# Nanobody mutations at the surface of a ferredoxin domain

The target is the (2Fe-2S) ferredoxin domain-containing protein from Galactobacillus timonensis.

Target sequence: MINVEICIGSACYVKGSSRIVEIMKEMVADHHWEDRVSLKGAFCMKACQAGMGLGVRVNGELLDGVTLENARSLVEAKVQELMV

Starting nanobody, numbered sequentially along the chain: EVQLVESGGGVVQPGGSLRLSCAASGFTSSRSIMYWYRQAAGIERELIASIGSDGYAYYVKSVKGRFTISRDNSENTMYLQMNSLRAEDTGLYYCAKLVFDDDGQIDLNKDVFEYWGQGTLVTVSS

The predicted pose of the binder on its target:
């Protein structure tokens, strides 16, 4: 089970983490990863409070530079790497 | 058994003020985010403001400076003070709550982690 955590703080949610949640759910459904990938919301990852961007972790590793444009590709790549 | 009830909506002239309340009941977790959405006729619901149990508030551009969100955790109540109201603020205002577990997490694969009220109507018209 691969853990994908998305920051859902007050600032992150308004800035777009709700859209990230939707994108990740679409990704899981498109690949049929429902039994391989666990999506978690996290109350605070400090990255959102610092205004540095959107907080996403995969198996505890914070992904660098996540945006609405690249979130799906970055997470897909990391998940596929861990599935081997 | 969990419930969110909005109140305080009404009819007001442009430039006027309203204060909305959202009373939450049936929740046991101390970690949550509450927020306000609004929905104008024929448009999808839009998020306008949020406030976490830590007191950190955030606003979308269209309401920043005019609306103030606040929260009384001891009463499980959230407020939205709306000032300088405009016709474009007309709509059905919903509160919502995201609840986290004791570790500060939500399992997003589960069916329900986001709870909604039924809405209170705000009409800004001369």
């Amino acid at each position: 089970m691969i853990n994908v955590e998305i920051c859902i703080g007050s600032a992150c949610y308004v800035k777009g983490s709700s859209r990230i949640v939707e994108i990740m759910k679409e990704m899981v459904a498109d690949h049929h990863w429902e039994d391989r990938v666990s999506l978690k919301g996290a109350f605070c990852m400090k990255a959102c409070q610092a205004g540095m961007g959107l907080g996403v972790r995969v198996n505890g590793e914070l992904l660098d530079g996540v945006t609405l444009e690249n979130a799906r590709s970055l997470v897909e790549a990391k998940v596929q790497e861990l599935m081997v | 058994e969990v419930q969110l009830v909005e109140s305080g909506g009404g009819v007001v002239q442009p430039g006027g003020s309203l204060r909305l309340s959202c009373a939450a009941s049936g929740f046991t977790s101390s970690r949550s985010i509450m927020y306000w959405y609004r929905q104008a006729a024929g448009i999808e619901r839009e998020l306008i403001a949020s406030i976490g149990s830590d007191g950190y508030a955030y606003y979308v551009k269209s309401v920043k400076g005019r609306f103030t969100i606040s929260r009384d955790n001891s009463e499980n109540t959230m407020y939205l003070q709306m000032n300088s109201l405009r016709a474009e603020d007309t709509g059905l205002y919903y509160c919502a709550k995201l609840v986290f577990d004791d570790d500060g997490q939500i399992d997003l694969n589960k069916d329900v982690f986001e709870y909604w009220g039924q809405g209170t109507l705000v009409t800004v018209s001369s």

Every structure and outcome here is a prediction, and none rests on a binding measurement.

## CDR1, CDR2 and the target surface around S10

The first candidate, I33R+N109L, leaves predicted binding about the same as in the starting design. In the binder's CDR1, I33 rests against target I8, G9 and F43, whereas arginine only grazes the last two. In CDR3, N109 hardly reaches target L39, while leucine settles against both L39 and V28. The two effects may cancel, and neither mutation is kept.

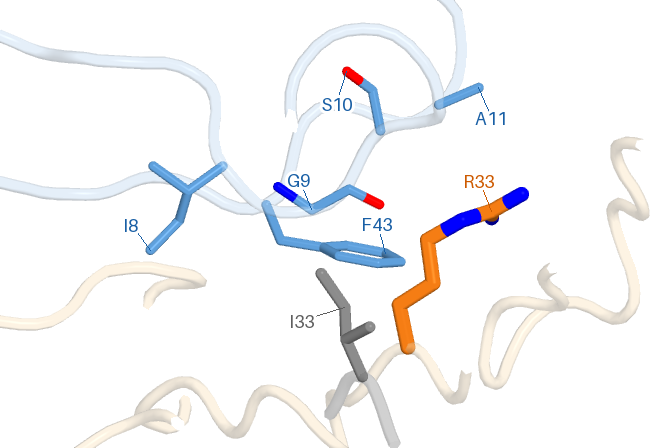
I33R beside target I8, G9 and F43, with the old side chain gray, the new one orange and target residues blue. In every panel, a dashed line is a polar contact in that particular model; the description keeps to bonds found in a majority of the models.

Y56D+Y58A, in CDR2, makes no appreciable predicted difference. Binder position 56 hydrogen-bonds to target S10 through its backbone, so aspartate can keep that bond. A58 still meets target V14 but lets go of A11, and binder L98 loses target Y13. Neither tyrosine ring seems essential here, but the starting design stays.

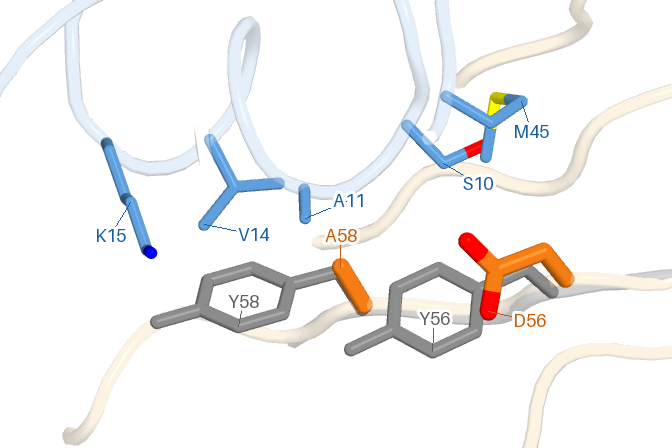
Y56D+Y58A near target S10, A11, V14 and K15.

With Y56T+I106V, the prediction again holds level. T56 gives up the backbone bond to target S10, while V106 in CDR3 keeps its backbone pairing with target G41 and nestles against I8 and G41. Binder K110 and F113 pick up target K25 and Y13 respectively, and binder L98 loses target Y13. The contacts shift without evident benefit, and the pair is set aside.

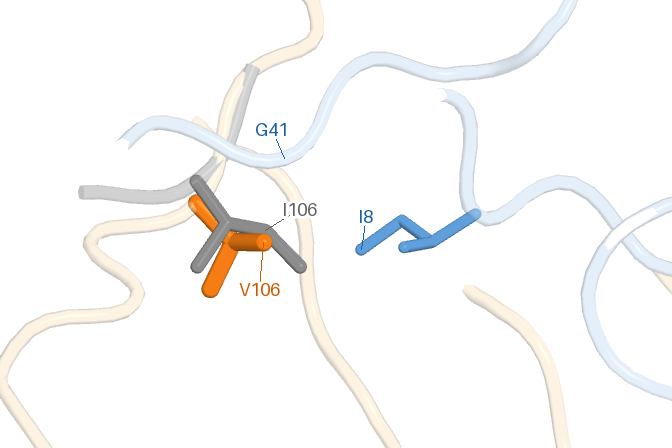
I106V next to target I8 and G41.

D54V+I106T brings a predicted loss. In the starting design, binder D54 lies against target F43 and I106 pairs with the backbone of target G41. The candidate has no reliable bound structure, so its contacts cannot be read. A polar threonine may suit the surroundings of target I8 less well than valine does, though D54V could equally be responsible.

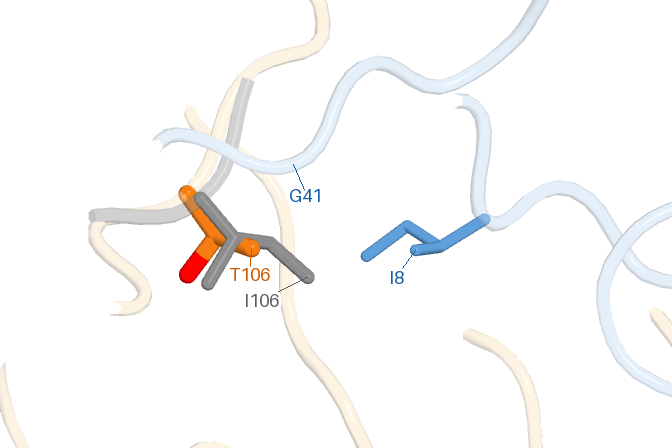
I106T shown with target I8 and G41.

## Target Y13 and the surface along CDR3

Y35I+N109L gives a predicted gain and becomes the best design so far. In CDR1, isoleucine keeps the contact that tyrosine makes with target Y13. L109 again covers target V28 and L39, a hydrophobic patch that plausibly suits leucine better than a polar amide. Because N109L brings no net gain alongside I33R, and neither mutation appears alone, the credit belongs to the pair.

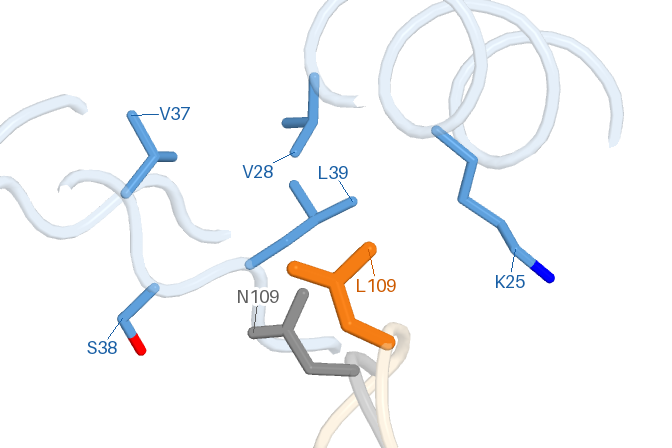
N109L among target K25, V28, V37 and L39.

Adding S32D+E114D is predicted to be neutral, and it is not carried forward. Binder position 32 only brushes target F43, as either serine or aspartate. E114, by now just skimming target Y13, has no lasting contact once shortened. Both appear too peripheral for these changes to matter.

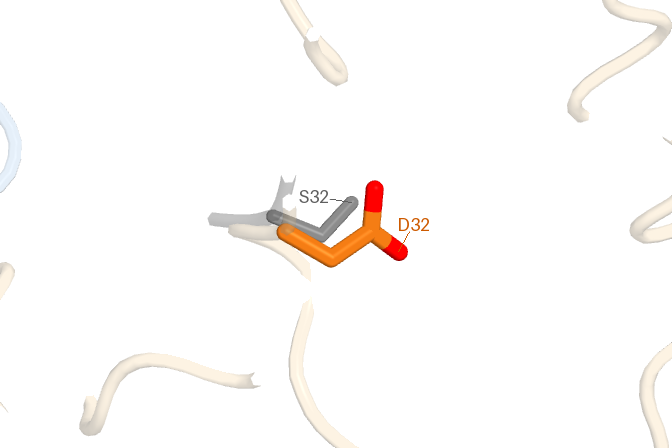
S32D, with no target residue near enough to be drawn.

A predicted loss follows from F100P+I106V. The ring of binder F100 sits against target I8, A42 and F43, and proline makes no lasting contact in its place. Target F43 also loses its contact with binder D54 and its backbone bond with binder G104. V106 keeps its pairing with target G41 and touches I8, while binder L108 adds target I6. Since I106V is tolerated alongside Y56T, the missing ring is the likelier cause.

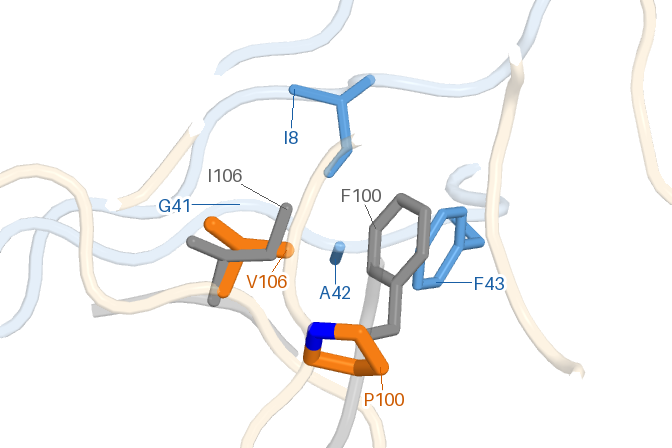
F100P+I106V facing target I8, G41, A42 and F43.

Y58A+Q105I yields a predicted gain, and both mutations join the best design so far. Alanine retains the tyrosine's contacts with target A11 and V14, though not K15, and binder Y56 now meets target A11. Position 105 trades a hydrogen bond to target E5 for contact with K40 and A42. Lysine has a long hydrocarbon stem that isoleucine can lie against, which may help, although the two mutations are not separated here.

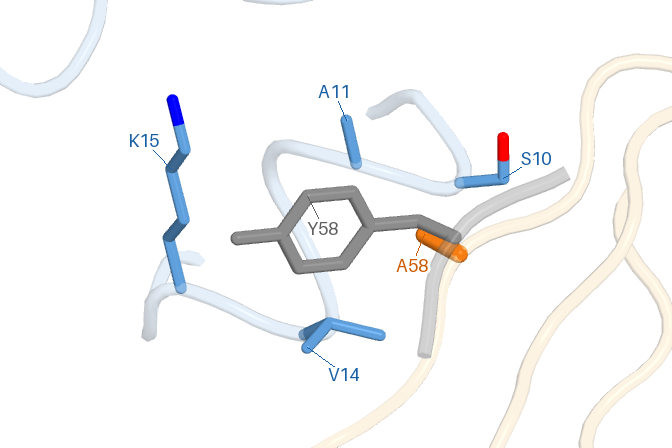
Y58A beside target S10, A11, V14 and K15.

For Y56L+L98D, the predicted loss is large. Beforehand, binder Y56 engages target S10 and A11, and L98 leans on target Y13. Afterwards, no dependable binding mode emerges. Burying aspartate against an aromatic ring would strip water from a charge without giving it a partner, a plausible cause, though Y56L may contribute.

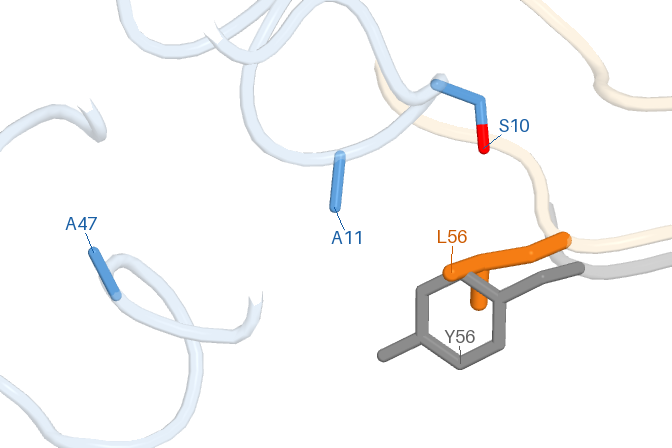
Y56L near target S10, A11 and A47.

I105E+L109N also produces a large predicted loss, leaving the nanobody's placement uncertain. It removes the hydrophobic side chains that cover target K40 and A42 (from position 105) and target V28 and L39 (from position 109). Glutamate might pair with target K40, but it might also be repelled by target E5, the partner of the original glutamine.

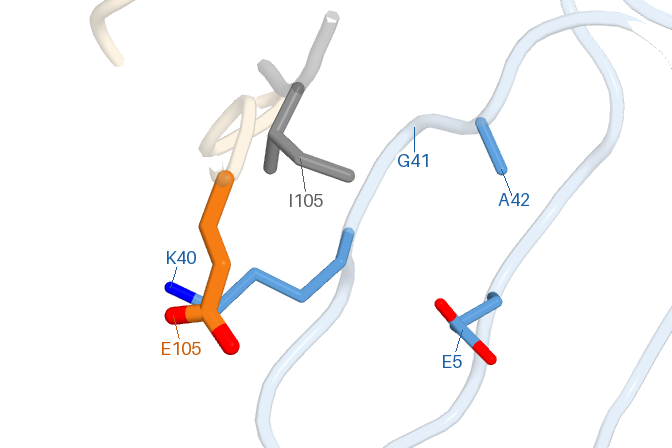
I105E shown with target E5, K40, G41 and A42.

## The target strand at G41 and the loop at I8

I106L alone results in a predicted loss. Leucine preserves the backbone pairing with target G41 and even adds contact with I8 and G41, so the contacts do not explain the outcome. One possibility is that isoleucine, which branches at its β-carbon, better supports the extended backbone needed to pair with a strand.

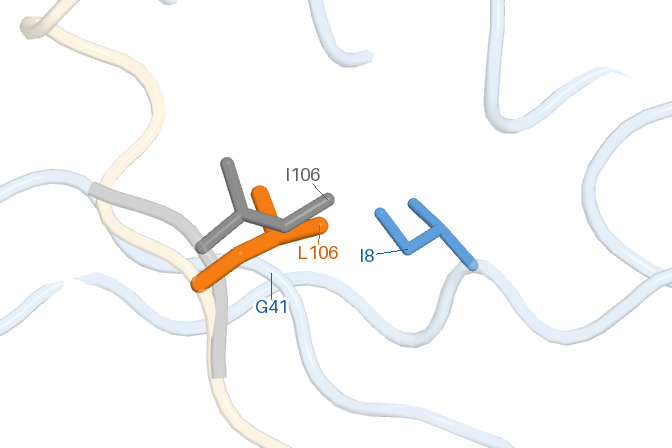
I106L next to target I8 and G41.

L108N+L109Y causes a large predicted loss. Binder L108 normally fits against target V21, L39, K40 and G41 while pairing with the backbone of L39, and L109 covers target V28 and L39. The candidate cannot be placed with confidence. Asparagine probably serves this largely nonpolar site poorly, and tyrosine may be too bulky next door, but their shares are unknown.

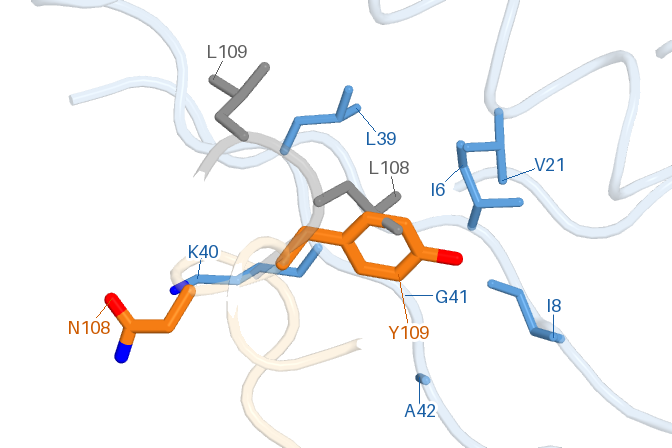
L108N+L109Y laid onto the earlier design's pose, near target I6, I8, V21, L39 and K40.

I35R+Y56F leads to a large predicted loss. R35 still meets target Y13 and adds a hydrogen bond to the backbone of I8, but F56 loses its bond to target S10 and only grazes S10 and A11. Their neighbours shift too: binder S50 bonds differently to target S10, binder A58 moves from target A11 to S10, binder V60 reaches target V14, and binder L98 leaves target Y13. A long, charged arginine may be disturbing this whole region, at a cost its new bond cannot repay.

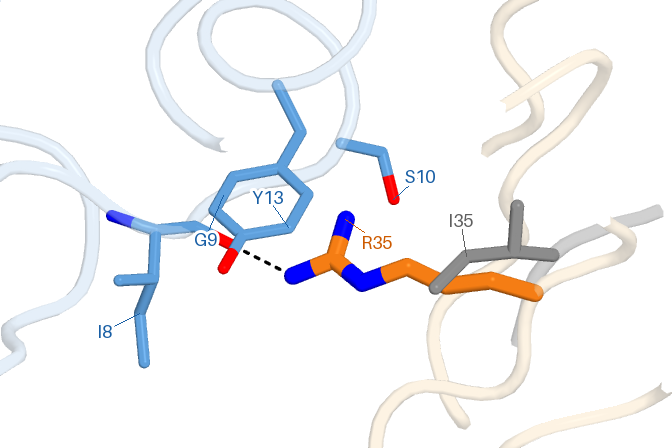
I35R among target I8, G9, S10 and Y13.

The single mutation G104D carries a large predicted loss. Aspartate keeps the backbone bond with target F43 and adds contact with that residue, while binder I106 gains target I8, so no lost contact accounts for it. Glycine may allow a bend in CDR3 that aspartate resists, or the charge may be unwelcome beside a phenyl ring.

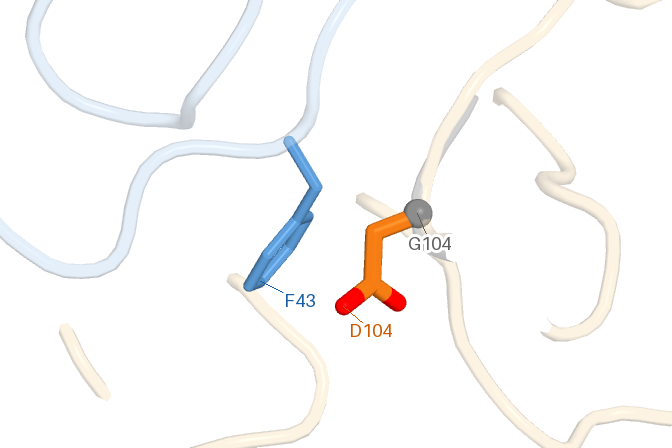
G104D beside target F43.

With Y56H+I106F comes another large predicted loss. The original residues make backbone bonds to target S10 and G41 respectively, and the candidate gives no trustworthy complex to compare. Given that even leucine is unfavorable at 106, a bulky ring there may disrupt the strand pairing, though histidine's part cannot be excluded.

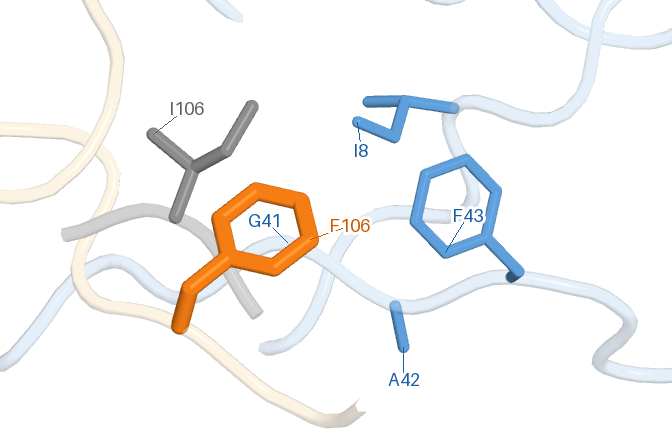
I106F facing target I8, G41, A42 and F43.

## Around target K40, K25 and F43

R31Y+D107Q shows a large predicted loss. Tyrosine makes fuller contact with target F43 than arginine does, but position 107 exchanges its salt bridge with target K40 for simple contact. Losing that charge pair is the likelier explanation, since a neutral amide cannot balance the lysine's charge.

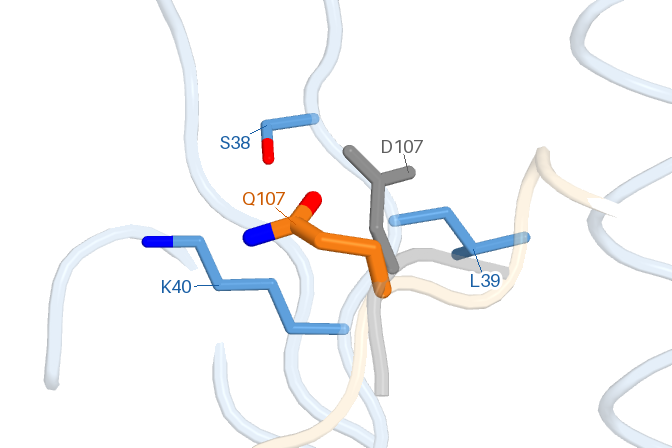
D107Q near target S38, L39 and K40.

F113Y delivers a predicted gain and enters the best design so far. Binder F113 has no persistent target contact, whereas tyrosine hydrogen-bonds to target K25, and binder D107 now also rests against its salt-bridge partner, target K40. The mutation adds only a hydroxyl, which suggests that it reaches a polar partner while preserving the ring's place in CDR3.

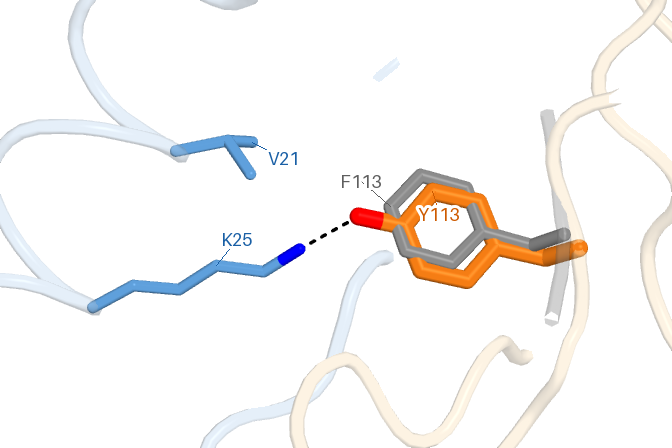
F113Y shown with target V21 and K25.

Against that design, Y56V+L108M registers a predicted loss. V56 keeps the backbone bond to target S10 but gives up A11. M108 retains all of leucine's contacts and adds target I8, while binder D107 lies less snugly against target K40. Methionine's flexibility or the lost contacts could each be responsible.

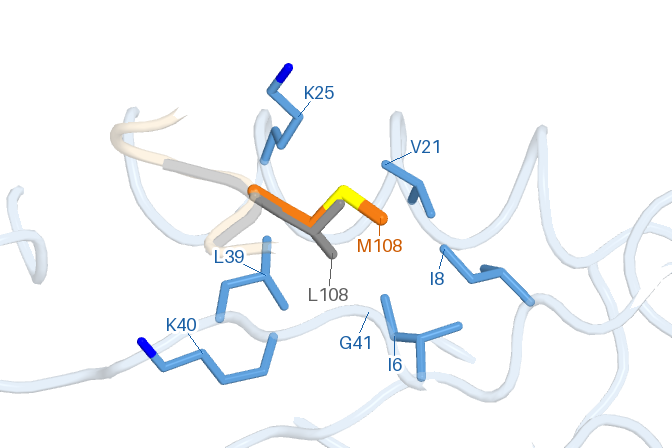
L108M among target I8, V21, L39, K40 and G41.

A57G+F100Y incurs a large predicted loss. Glycine forfeits only a glancing contact with target S10. Y100 keeps target F43 but loses I8 and A42, and binder I33 and D54 both come away from target F43. A hydroxyl probably fits poorly in this nonpolar site, although glycine may also loosen CDR2.

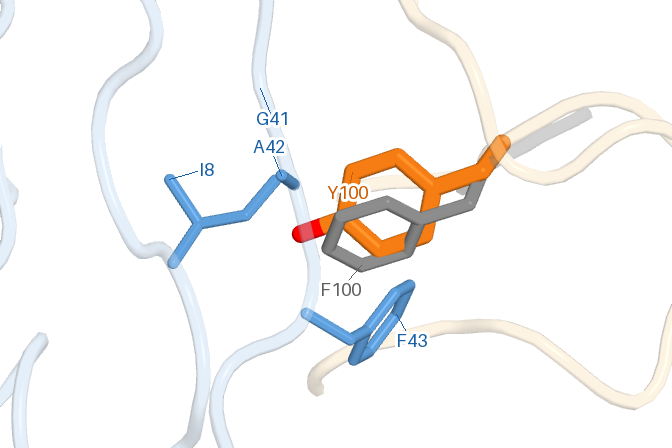
F100Y facing target I8, G41, A42 and F43.

## The whole interface

The best design overall carries Y35I+Y58A+Q105I+N109L+F113Y. It shows a large predicted gain over the start, with moderate confidence in its modelled interface.

Final sequence: EVQLVESGGGVVQPGGSLRLSCAASGFTSSRSIMIWYRQAAGIERELIASIGSDGYAAYVKSVKGRFTISRDNSENTMYLQMNSLRAEDTGLYYCAKLVFDDDGIIDLLKDVYEYWGQGTLVTVSS

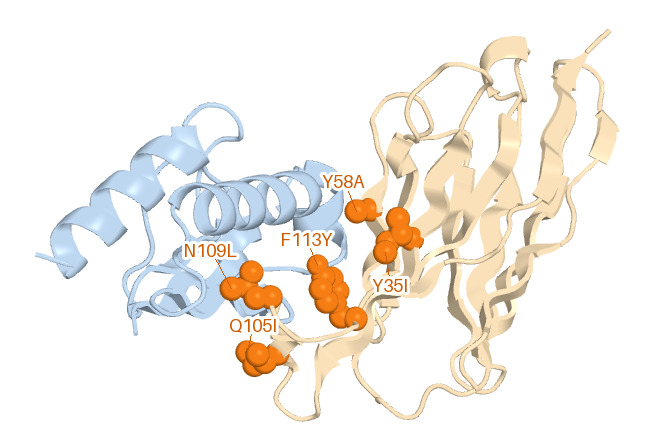
The final complex, with the target pale blue, the binder pale orange and side chains that differ from the start as orange spheres.

The predictions favor a binder whose CDR3 runs along target L39 to F43, held by backbone bonds from binder G104, I106 and L108. Glycine is preferred at 104 and isoleucine at 106, with valine apparently tolerated at the latter. Hydrophobic side chains flank this pairing: F100 against target I8, A42 and F43, I105 against target K40 and A42, L108 against target V21 and L39, and L109 against target V28 and L39. Polar groups are favored where they have a partner, as binder D107 does in target K40 and binder Y113 in target K25.

Around target S10 to V14, the predictions favor nonpolar contact from binder I33, I35, L47 and L98, with hydrogen bonds from S50 and the backbone of position 56. Alanine is enough at binder position 58.

They disfavor aspartate at binder position 104 and leucine at 106, each tested alone. With less certainty, because the mutations come in pairs, they also disfavor charges at 35, 98 and 105, removing the charge at 107, and replacing F100 or the leucines at 108 and 109. An added contact is not enough by itself to give a predicted gain.